Interviewer: The target is a bacterial peptidylprolyl isomerase: MNNPKVCIQTDLGEILLELFPAQAPITVANFLRYVDENRYQGATFYRTVRLDNQPQSPVKIEVIQGGLGMGHHSAKLPPIPLETTDLTGLRHLDGTVSMARLEPDSAQSEFFICIGDQPELDYGGKRNPDGQGFAAFGRVLEGMEVVQQIHQLPAGGDVPPVQGQWILQPVRLISIKCV

The starting design is a 73-residue minibinder: MTKQEKFREALKKARKVFVEGVYSENPELAIKEFKKIIEDAKKAGISEKQQKALEAVLETFKQRIKKRKEEQQ

Folding the sequences together gives this model.
């Protein structure tokens, strides 16, 4: 069986993802449900995390984050269990796609893409105080240059919880489809 | 075992059933097995939030089975 592929069309170009259902079955199935049910309508890449815009975080990471937004949204499905990297055997490497969350077991629709290797996002990593890391579930096959372009967009904002990290002109996800 | 550790053990079992069960010849048996995993975890004392998370996984599992059947027409 070939791994599922998902194409994200953005205002800045295409990003092609490969997903890992054998390794992260729950997380992949959740993401594909959003895709198949057209739940990402109106989604954007809205957050960029760079070395220079996370002064309150002693453990630095580099990602871009997208989805329906961090608050309530009627298209969000119930939260899923956190499939930690020690359970899946995956790691947060350059181009890894993973689920954003606040608490463990709270991920819904929001996902991020790593720029460079991000080992502090793995199980036992220090980015979050709970030590559980994040649910890696895929990788960028093509379009990493689009990811890097989004990563460098002007960011700012003083709205919690990610002050300074809001992309000032969010990048629309024009479509997101299995291919 | 802590609630988190009990939840992780249930999750390991559920993940295996999920991977093996979507394309199983007997998906109803896989659903039954998944339900037993949830009931055992509830009896072991996982949190209400953790119970709801596993139940959401069961519903997604049922949907993946349904979609597989539709694709096999």
């Amino acid at each position: 069986m070939n791994n599922p592929k998902v194409c994200i069309q953005t205002d800045l170009g295409e990003i092609l993802l490969e997903l890992f259902p054998a390794q992260a079955p729950i997380t992949v199935a959740n993401f594909l449900r959003y895709v198949d049910e057209n739940r990402y309508q109106g989604a954007t890449f809205y957050r960029t995390v760079r070395l220079d815009n996370q002064p309150q975080s002693p453990v630095k990471i580099e990602v871009i984050q997208g989805g329906l937004g961090m608050g309530h949204h009627s298209a969000k499905l119930p939260p899923i269990p956190l499939e930690t990297t020690d359970l899946t055997g995956l790691r947060h490497l350059d181009g890894t796609v993973s689920m954003a969350r606040l608490e463990p077991d709270s991920a819904q629709s929001e996902f991020f893409i790593c720029i460079g290797d991000q080992p502090e996002l793995d199980y036992g990593g220090k980015r979050n105080p709970d030590g559980q890391g994040f649910a890696a579930f895929g990788r960028v096959l093509e379009g990493m240059e689009v990811v890097q372009q989004i990563h460098q967009l002007p960011a700012g904002g003083d709205v919690p919880p990610v002050q300074g990290q809001w992309i000032l002109q969010p990048v629309r996800l024009i479509s997101i489809k299995c291919v | 075992m802590t609630k988190q550790e009990k939840f992780r053990e249930a999750l390991k079992k559920a993940r295996k059933v999920f991977v093996e069960g979507v394309y199983s010849e007997n998906p109803e048996l896989a659903i039954k097995e998944f339900k037993k995993i949830i009931e055992d975890a509830k009896k072991a004392g996982i949190s209400e939030k953790q119970q709801k998370a596993l139940e959401a996984v069961l519903e997604t599992f049922k949907q993946r089975i349904k979609k597989r059947k539709e694709e096999q027409q």

How does it sit on the target?

Designer: All structures and outcomes here are computed, and no binder has been made or measured. The binder uses helices 1 and 3. On helix 1, Arg8 and Arg15 form salt bridges with target Asp86 and Glu83, while Phe7, Leu11, Phe18 and Val19 cover a patch including target Pro25, Pro81 and Leu87. Helix 3 runs from target Pro81 past Ile26 and Ala29 to Asp36.

Interviewer: The first trial combines R8M in helix 1 with Q63E in helix 3. What happens?

Designer: Computed binding goes down sharply, and the variant cannot be placed reliably. Methionine cannot reproduce Arg8's salt bridge to target Asp86 or its hydrogen bond to target Thr84, and Glu63 would put negative charge near target Glu37. Either mutation could be responsible.

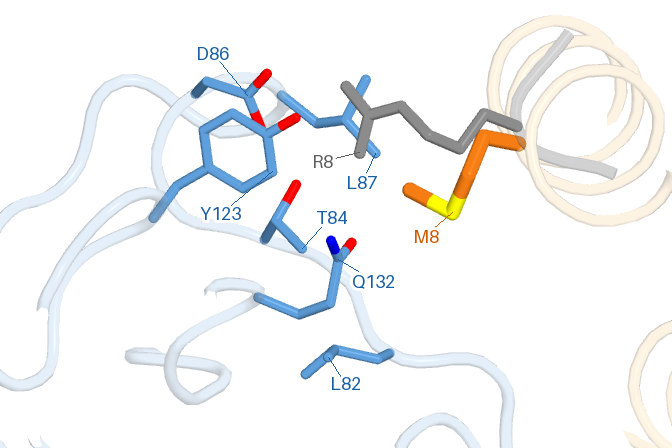
R8M, with the variant laid onto the earlier pose near target Thr84, Asp86 and Leu87, showing the old side chain in gray, the new in orange and target residues in blue. Dashes in these pictures mark polar contacts in a single prediction; a bond that most other predictions lack is treated as absent in the text.

Interviewer: What about L11Y in helix 1?

Designer: It is predicted to destabilize the complex severely. Leu11 nestles against target Pro81 and Leu87, whereas the tyrosine variant has no dependable pose. The larger, more polar ring probably fits this nonpolar spot poorly.

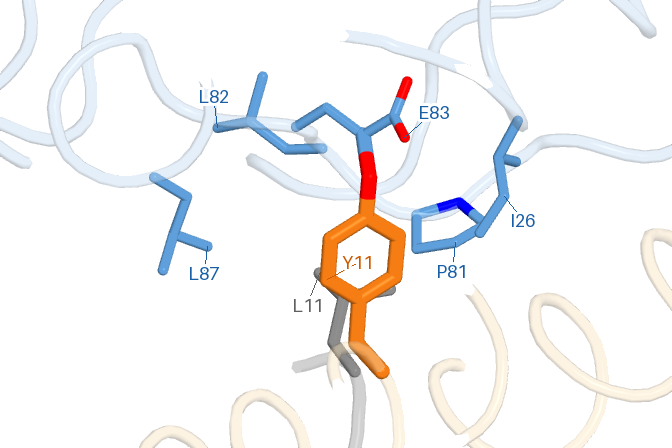
L11Y beside target Pro81 and Leu87.

Interviewer: And Q63Y with R68Y, both in helix 3?

Designer: Predicted affinity increases, so this becomes the template, the design that further mutations build on. Gln63 only grazes target Arg33 and Glu37, while Tyr63 lies against target Arg33 and Asp36 and hydrogen-bonds to the latter. Binder position 68 makes no lasting contact either way. That suggests a role for Tyr63, but this trial cannot separate the two.

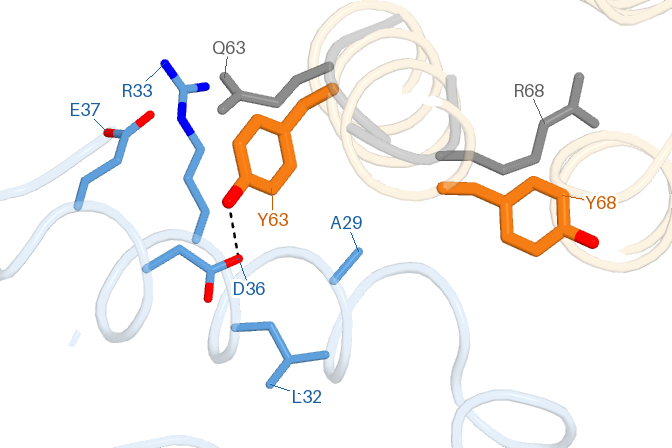
Q63Y and R68Y, with target Arg33, Asp36 and Glu37.

Interviewer: What does T60L do on the same helix?

Designer: Computed binding goes up, and Leu60 joins the template. Threonine touches target Ala29, while leucine also reaches Asn30 and Arg33. The longer nonpolar side chain seems to cover that target helix better, although binder Arg8 loses its contact with target Leu87.

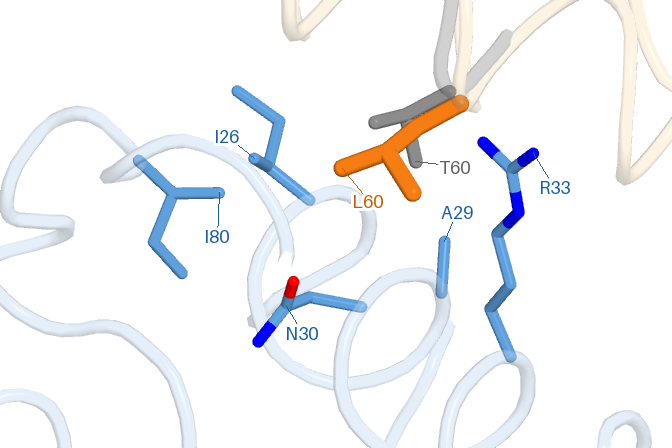
T60L beside target Ala29, Asn30 and Arg33.

Interviewer: How does F7V fare in helix 1?

Designer: It is predicted to diminish binding. Phe7 rests on target Pro81, and valine appears too short to reach the target. Binder Arg8 regains target Leu87, but binder Arg15 loses target Ile26.

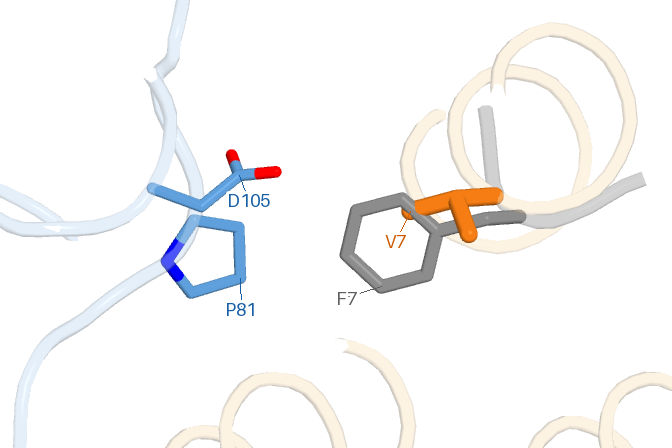
F7V with target Pro81 and Asp105.

Interviewer: What about E59W in helix 3?

Designer: Predicted affinity decreases. Glu59 only brushes target Arg33, and tryptophan finds no consistent partner. The binder shifts, gaining contacts with target Ile26 and Pro21, but its Leu11 leaves target Pro81 and its Arg15 loses packing against target Ile26 and Glu83. That rearrangement may be the cost, though the contacts don't show why it happens.

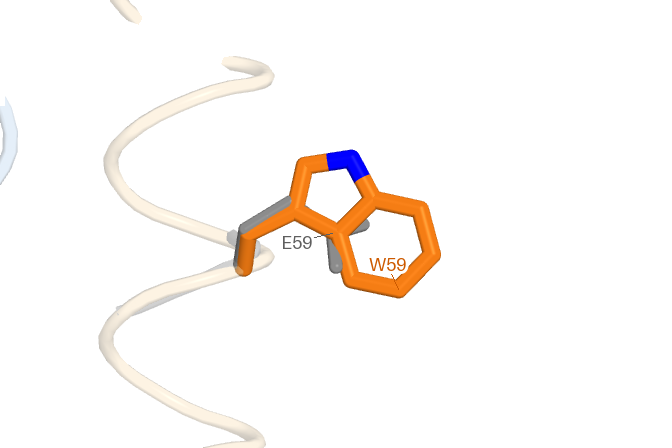
E59W, with the old binder laid onto the new pose and no target residue near enough to draw.

Interviewer: Back in helix 1, what does R15L do?

Designer: Computed binding goes down steeply. Arg15 pairs with target Glu83, hydrogen-bonds to the backbone of target Gln23, and leans on target Pro25, Ile26 and Leu87. Leucine keeps only Pro25 and Ile26, and binder Ala53 also loses target Pro81. Nonpolar contact alone seems insufficient here.

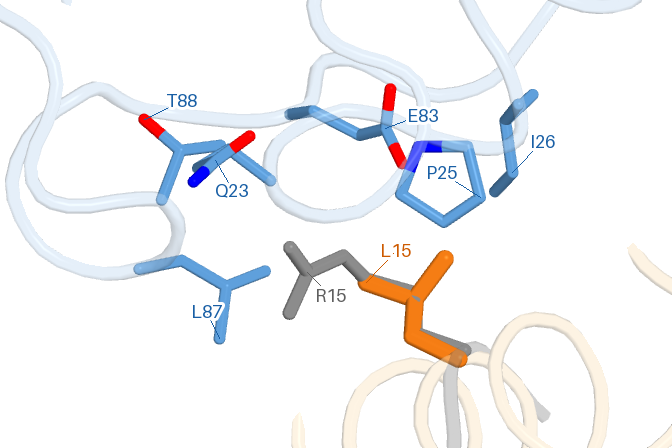
R15L among target Gln23, Pro25, Ile26 and Glu83.

Interviewer: And R15W?

Designer: Predicted affinity again decreases greatly. Tryptophan keeps the hydrogen bond to target Gln23 and touches target Pro25, Glu83 and Leu87, but forms no salt bridge. Binder Lys12 and Ala53 lose contacts too. Both replacements remove the positive charge beside target Glu83, which suggests that this pairing matters.

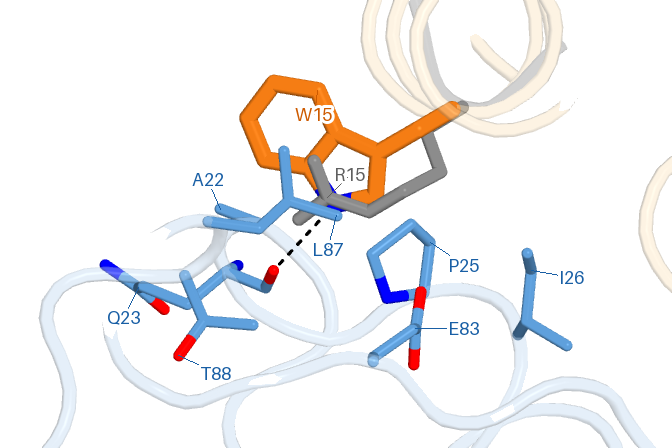
R15W among target Gln23, Pro25, Glu83 and Leu87.

Interviewer: What comes of V57A in helix 3?

Designer: It is predicted to stabilize the complex, and Ala57 enters the template. Alanine touches target Ile26 and Pro81, as valine does. Elsewhere, binder Gln4 gains a hydrogen bond to target Gln132, and binder Lys49 gains one to the backbone of target Pro104. Binder Arg8 recovers target Leu87, while binder Arg15 gives up target Ile26. The smaller side chain may let the helices settle more comfortably.

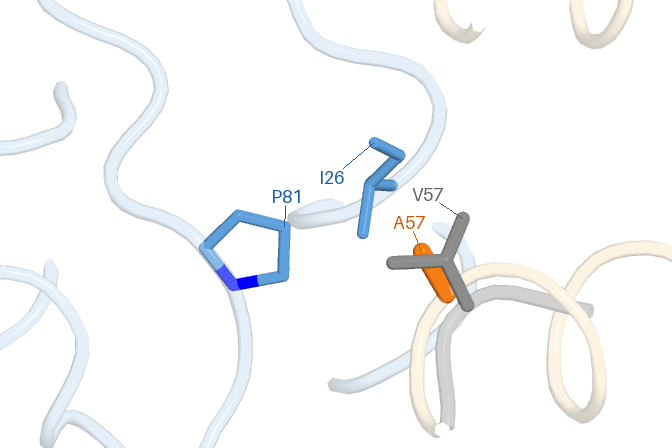
V57A beside target Ile26 and Pro81.

Interviewer: How about V19M in helix 1?

Designer: Computed binding is about the same, so the template keeps valine. Val19 touches target Ala22 and Pro25, and methionine only Pro25. The extra length apparently adds nothing.

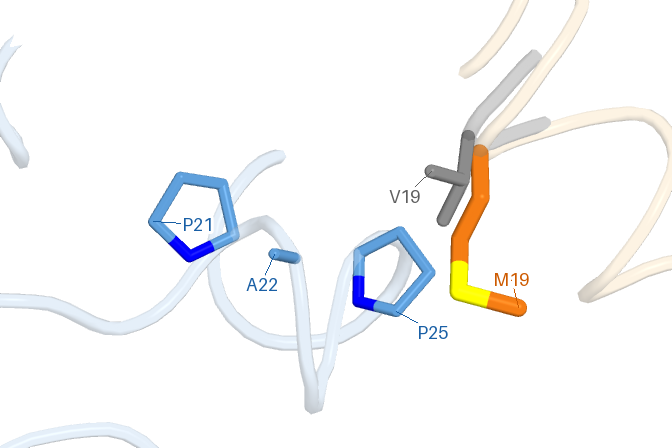
V19M near target Pro21, Ala22 and Pro25.

Interviewer: What if Y63Q restores the starting residue in helix 3?

Designer: Predicted affinity hardly changes. Tyrosine's contacts with target Asp36 go, but glutamine hydrogen-bonds to target Arg33, and binder Lys67 forms a salt bridge with Asp36, perhaps compensating. Binder Gln4 loses its hydrogen bond. Tyr63 stays in the template, though it looks dispensable in this setting.

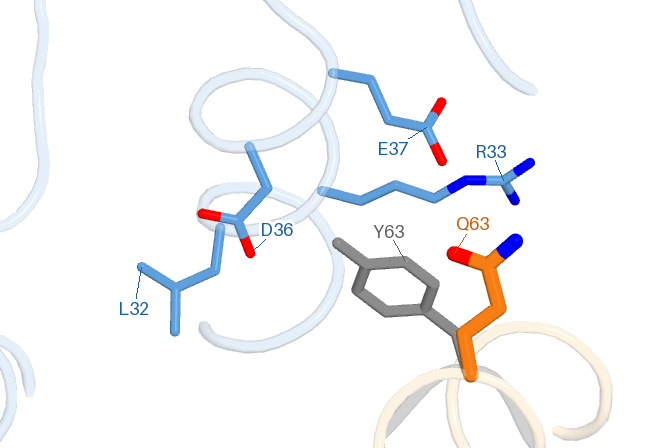
Y63Q beside target Arg33 and Asp36.

Interviewer: And F7Q in helix 1?

Designer: Computed binding holds level, and Phe7 stays. In this template the ring lies against target Asp105, to which glutamine hydrogen-bonds instead. Binder Ala53 picks up target Ile80, while binder Gln4 loses target Gln132. Given the valine result on an earlier template, reach may matter more here than an aromatic ring.

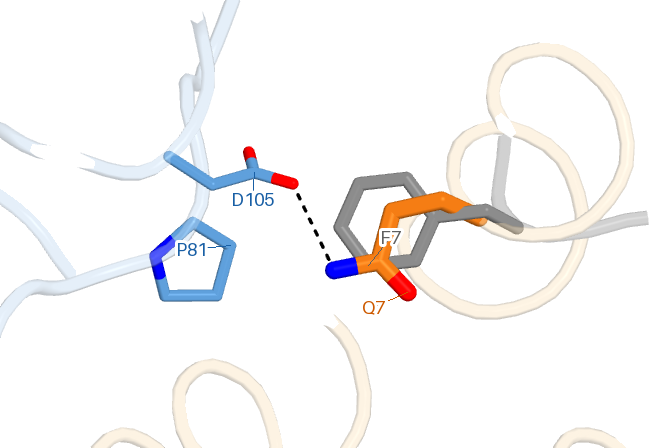
F7Q with target Pro81 and Asp105.

Interviewer: What about Q4V in helix 1 together with E59M in helix 3?

Designer: The pair leaves predicted affinity essentially unchanged and is not kept. Val4 gives up the hydrogen bond to target Gln132, while Met59 reaches target Pro78. The effects could cancel, or both could be small.

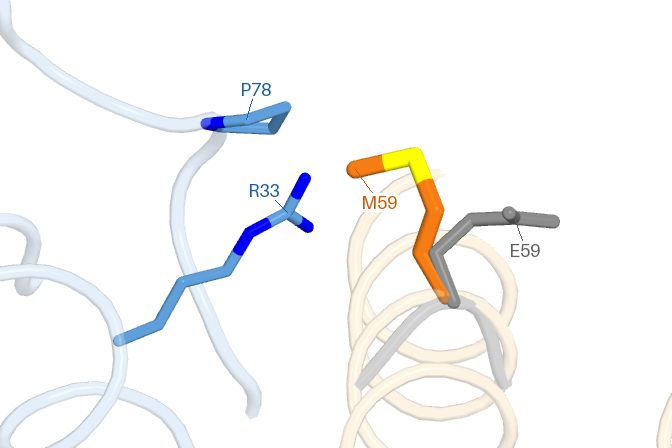
E59M with target Arg33 and Pro78.

Interviewer: What does F18W do in helix 1?

Designer: It makes little difference to computed binding, so Phe18 remains. Both rings cover target Pro25, Ile26 and Ala29, and the larger one finds no new partner.

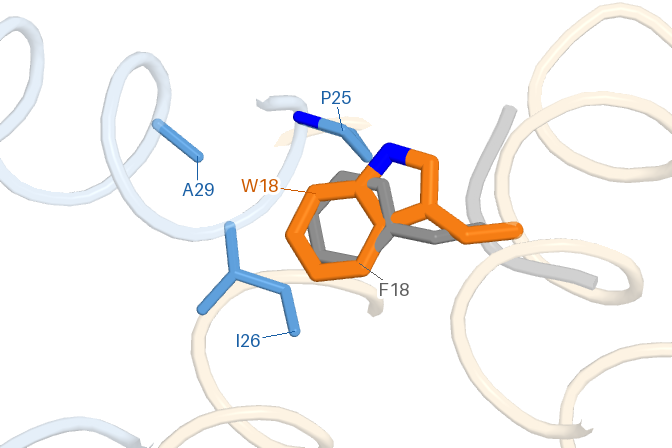
F18W beside target Pro25, Ile26 and Ala29.

Interviewer: And E59Y in helix 3?

Designer: Predicted affinity stays about where it is, and the template keeps Glu59. Tyrosine turns a glancing touch on target Arg33 into close contact and a hydrogen bond, yet brings no gain, which the contacts don't explain. Since this ring is tolerated, bulk alone may not account for the tryptophan result.

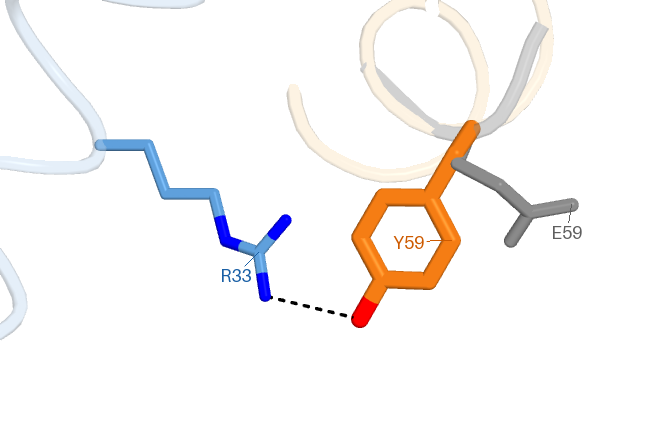
E59Y beside target Arg33.

Interviewer: Which design is best overall?

Designer: The one carrying V57A, T60L, Q63Y and R68Y. Its computed binding is far above that of the start, and its interface is predicted with confidence.

Its sequence is: MTKQEKFREALKKARKVFVEGVYSENPELAIKEFKKIIEDAKKAGISEKQQKALEAALELFKYRIKKYKEEQQ

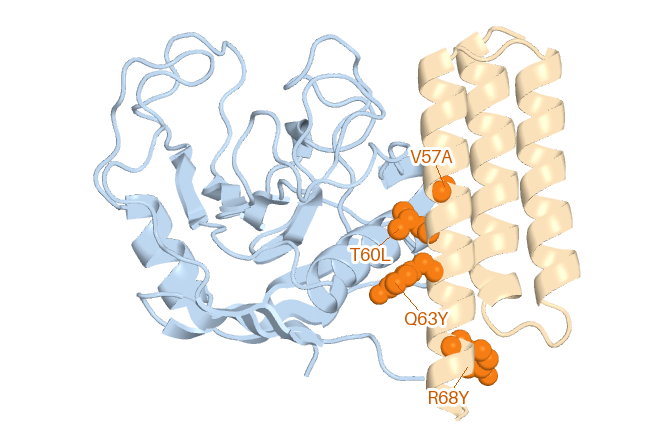
The whole final complex, with the target pale blue, the binder pale orange and the side chains that differ from the start as orange spheres.

Interviewer: So what does this target want from a binder?

Designer: On helix 1, the predictions favor Arg15 against target Glu83 and Leu11 against target Pro81. They probably also favor Arg8 against target Asp86, though it changes only as part of a pair. Binder position 7 seems to need enough length to reach the target, as phenylalanine and glutamine have. Position 18 accepts phenylalanine or tryptophan, and position 19 valine or methionine.

On helix 3, they favor a small alanine at 57, facing target Ile26 and Pro81, and a longer nonpolar leucine at 60, spanning target Ala29 to Arg33. Binder position 63 can be tyrosine or glutamine, each offering a hydrogen bond to the target helix.

They argue against leucine or tryptophan at binder position 15, tyrosine at 11, valine at 7, tryptophan at 59, and R8M combined with Q63E.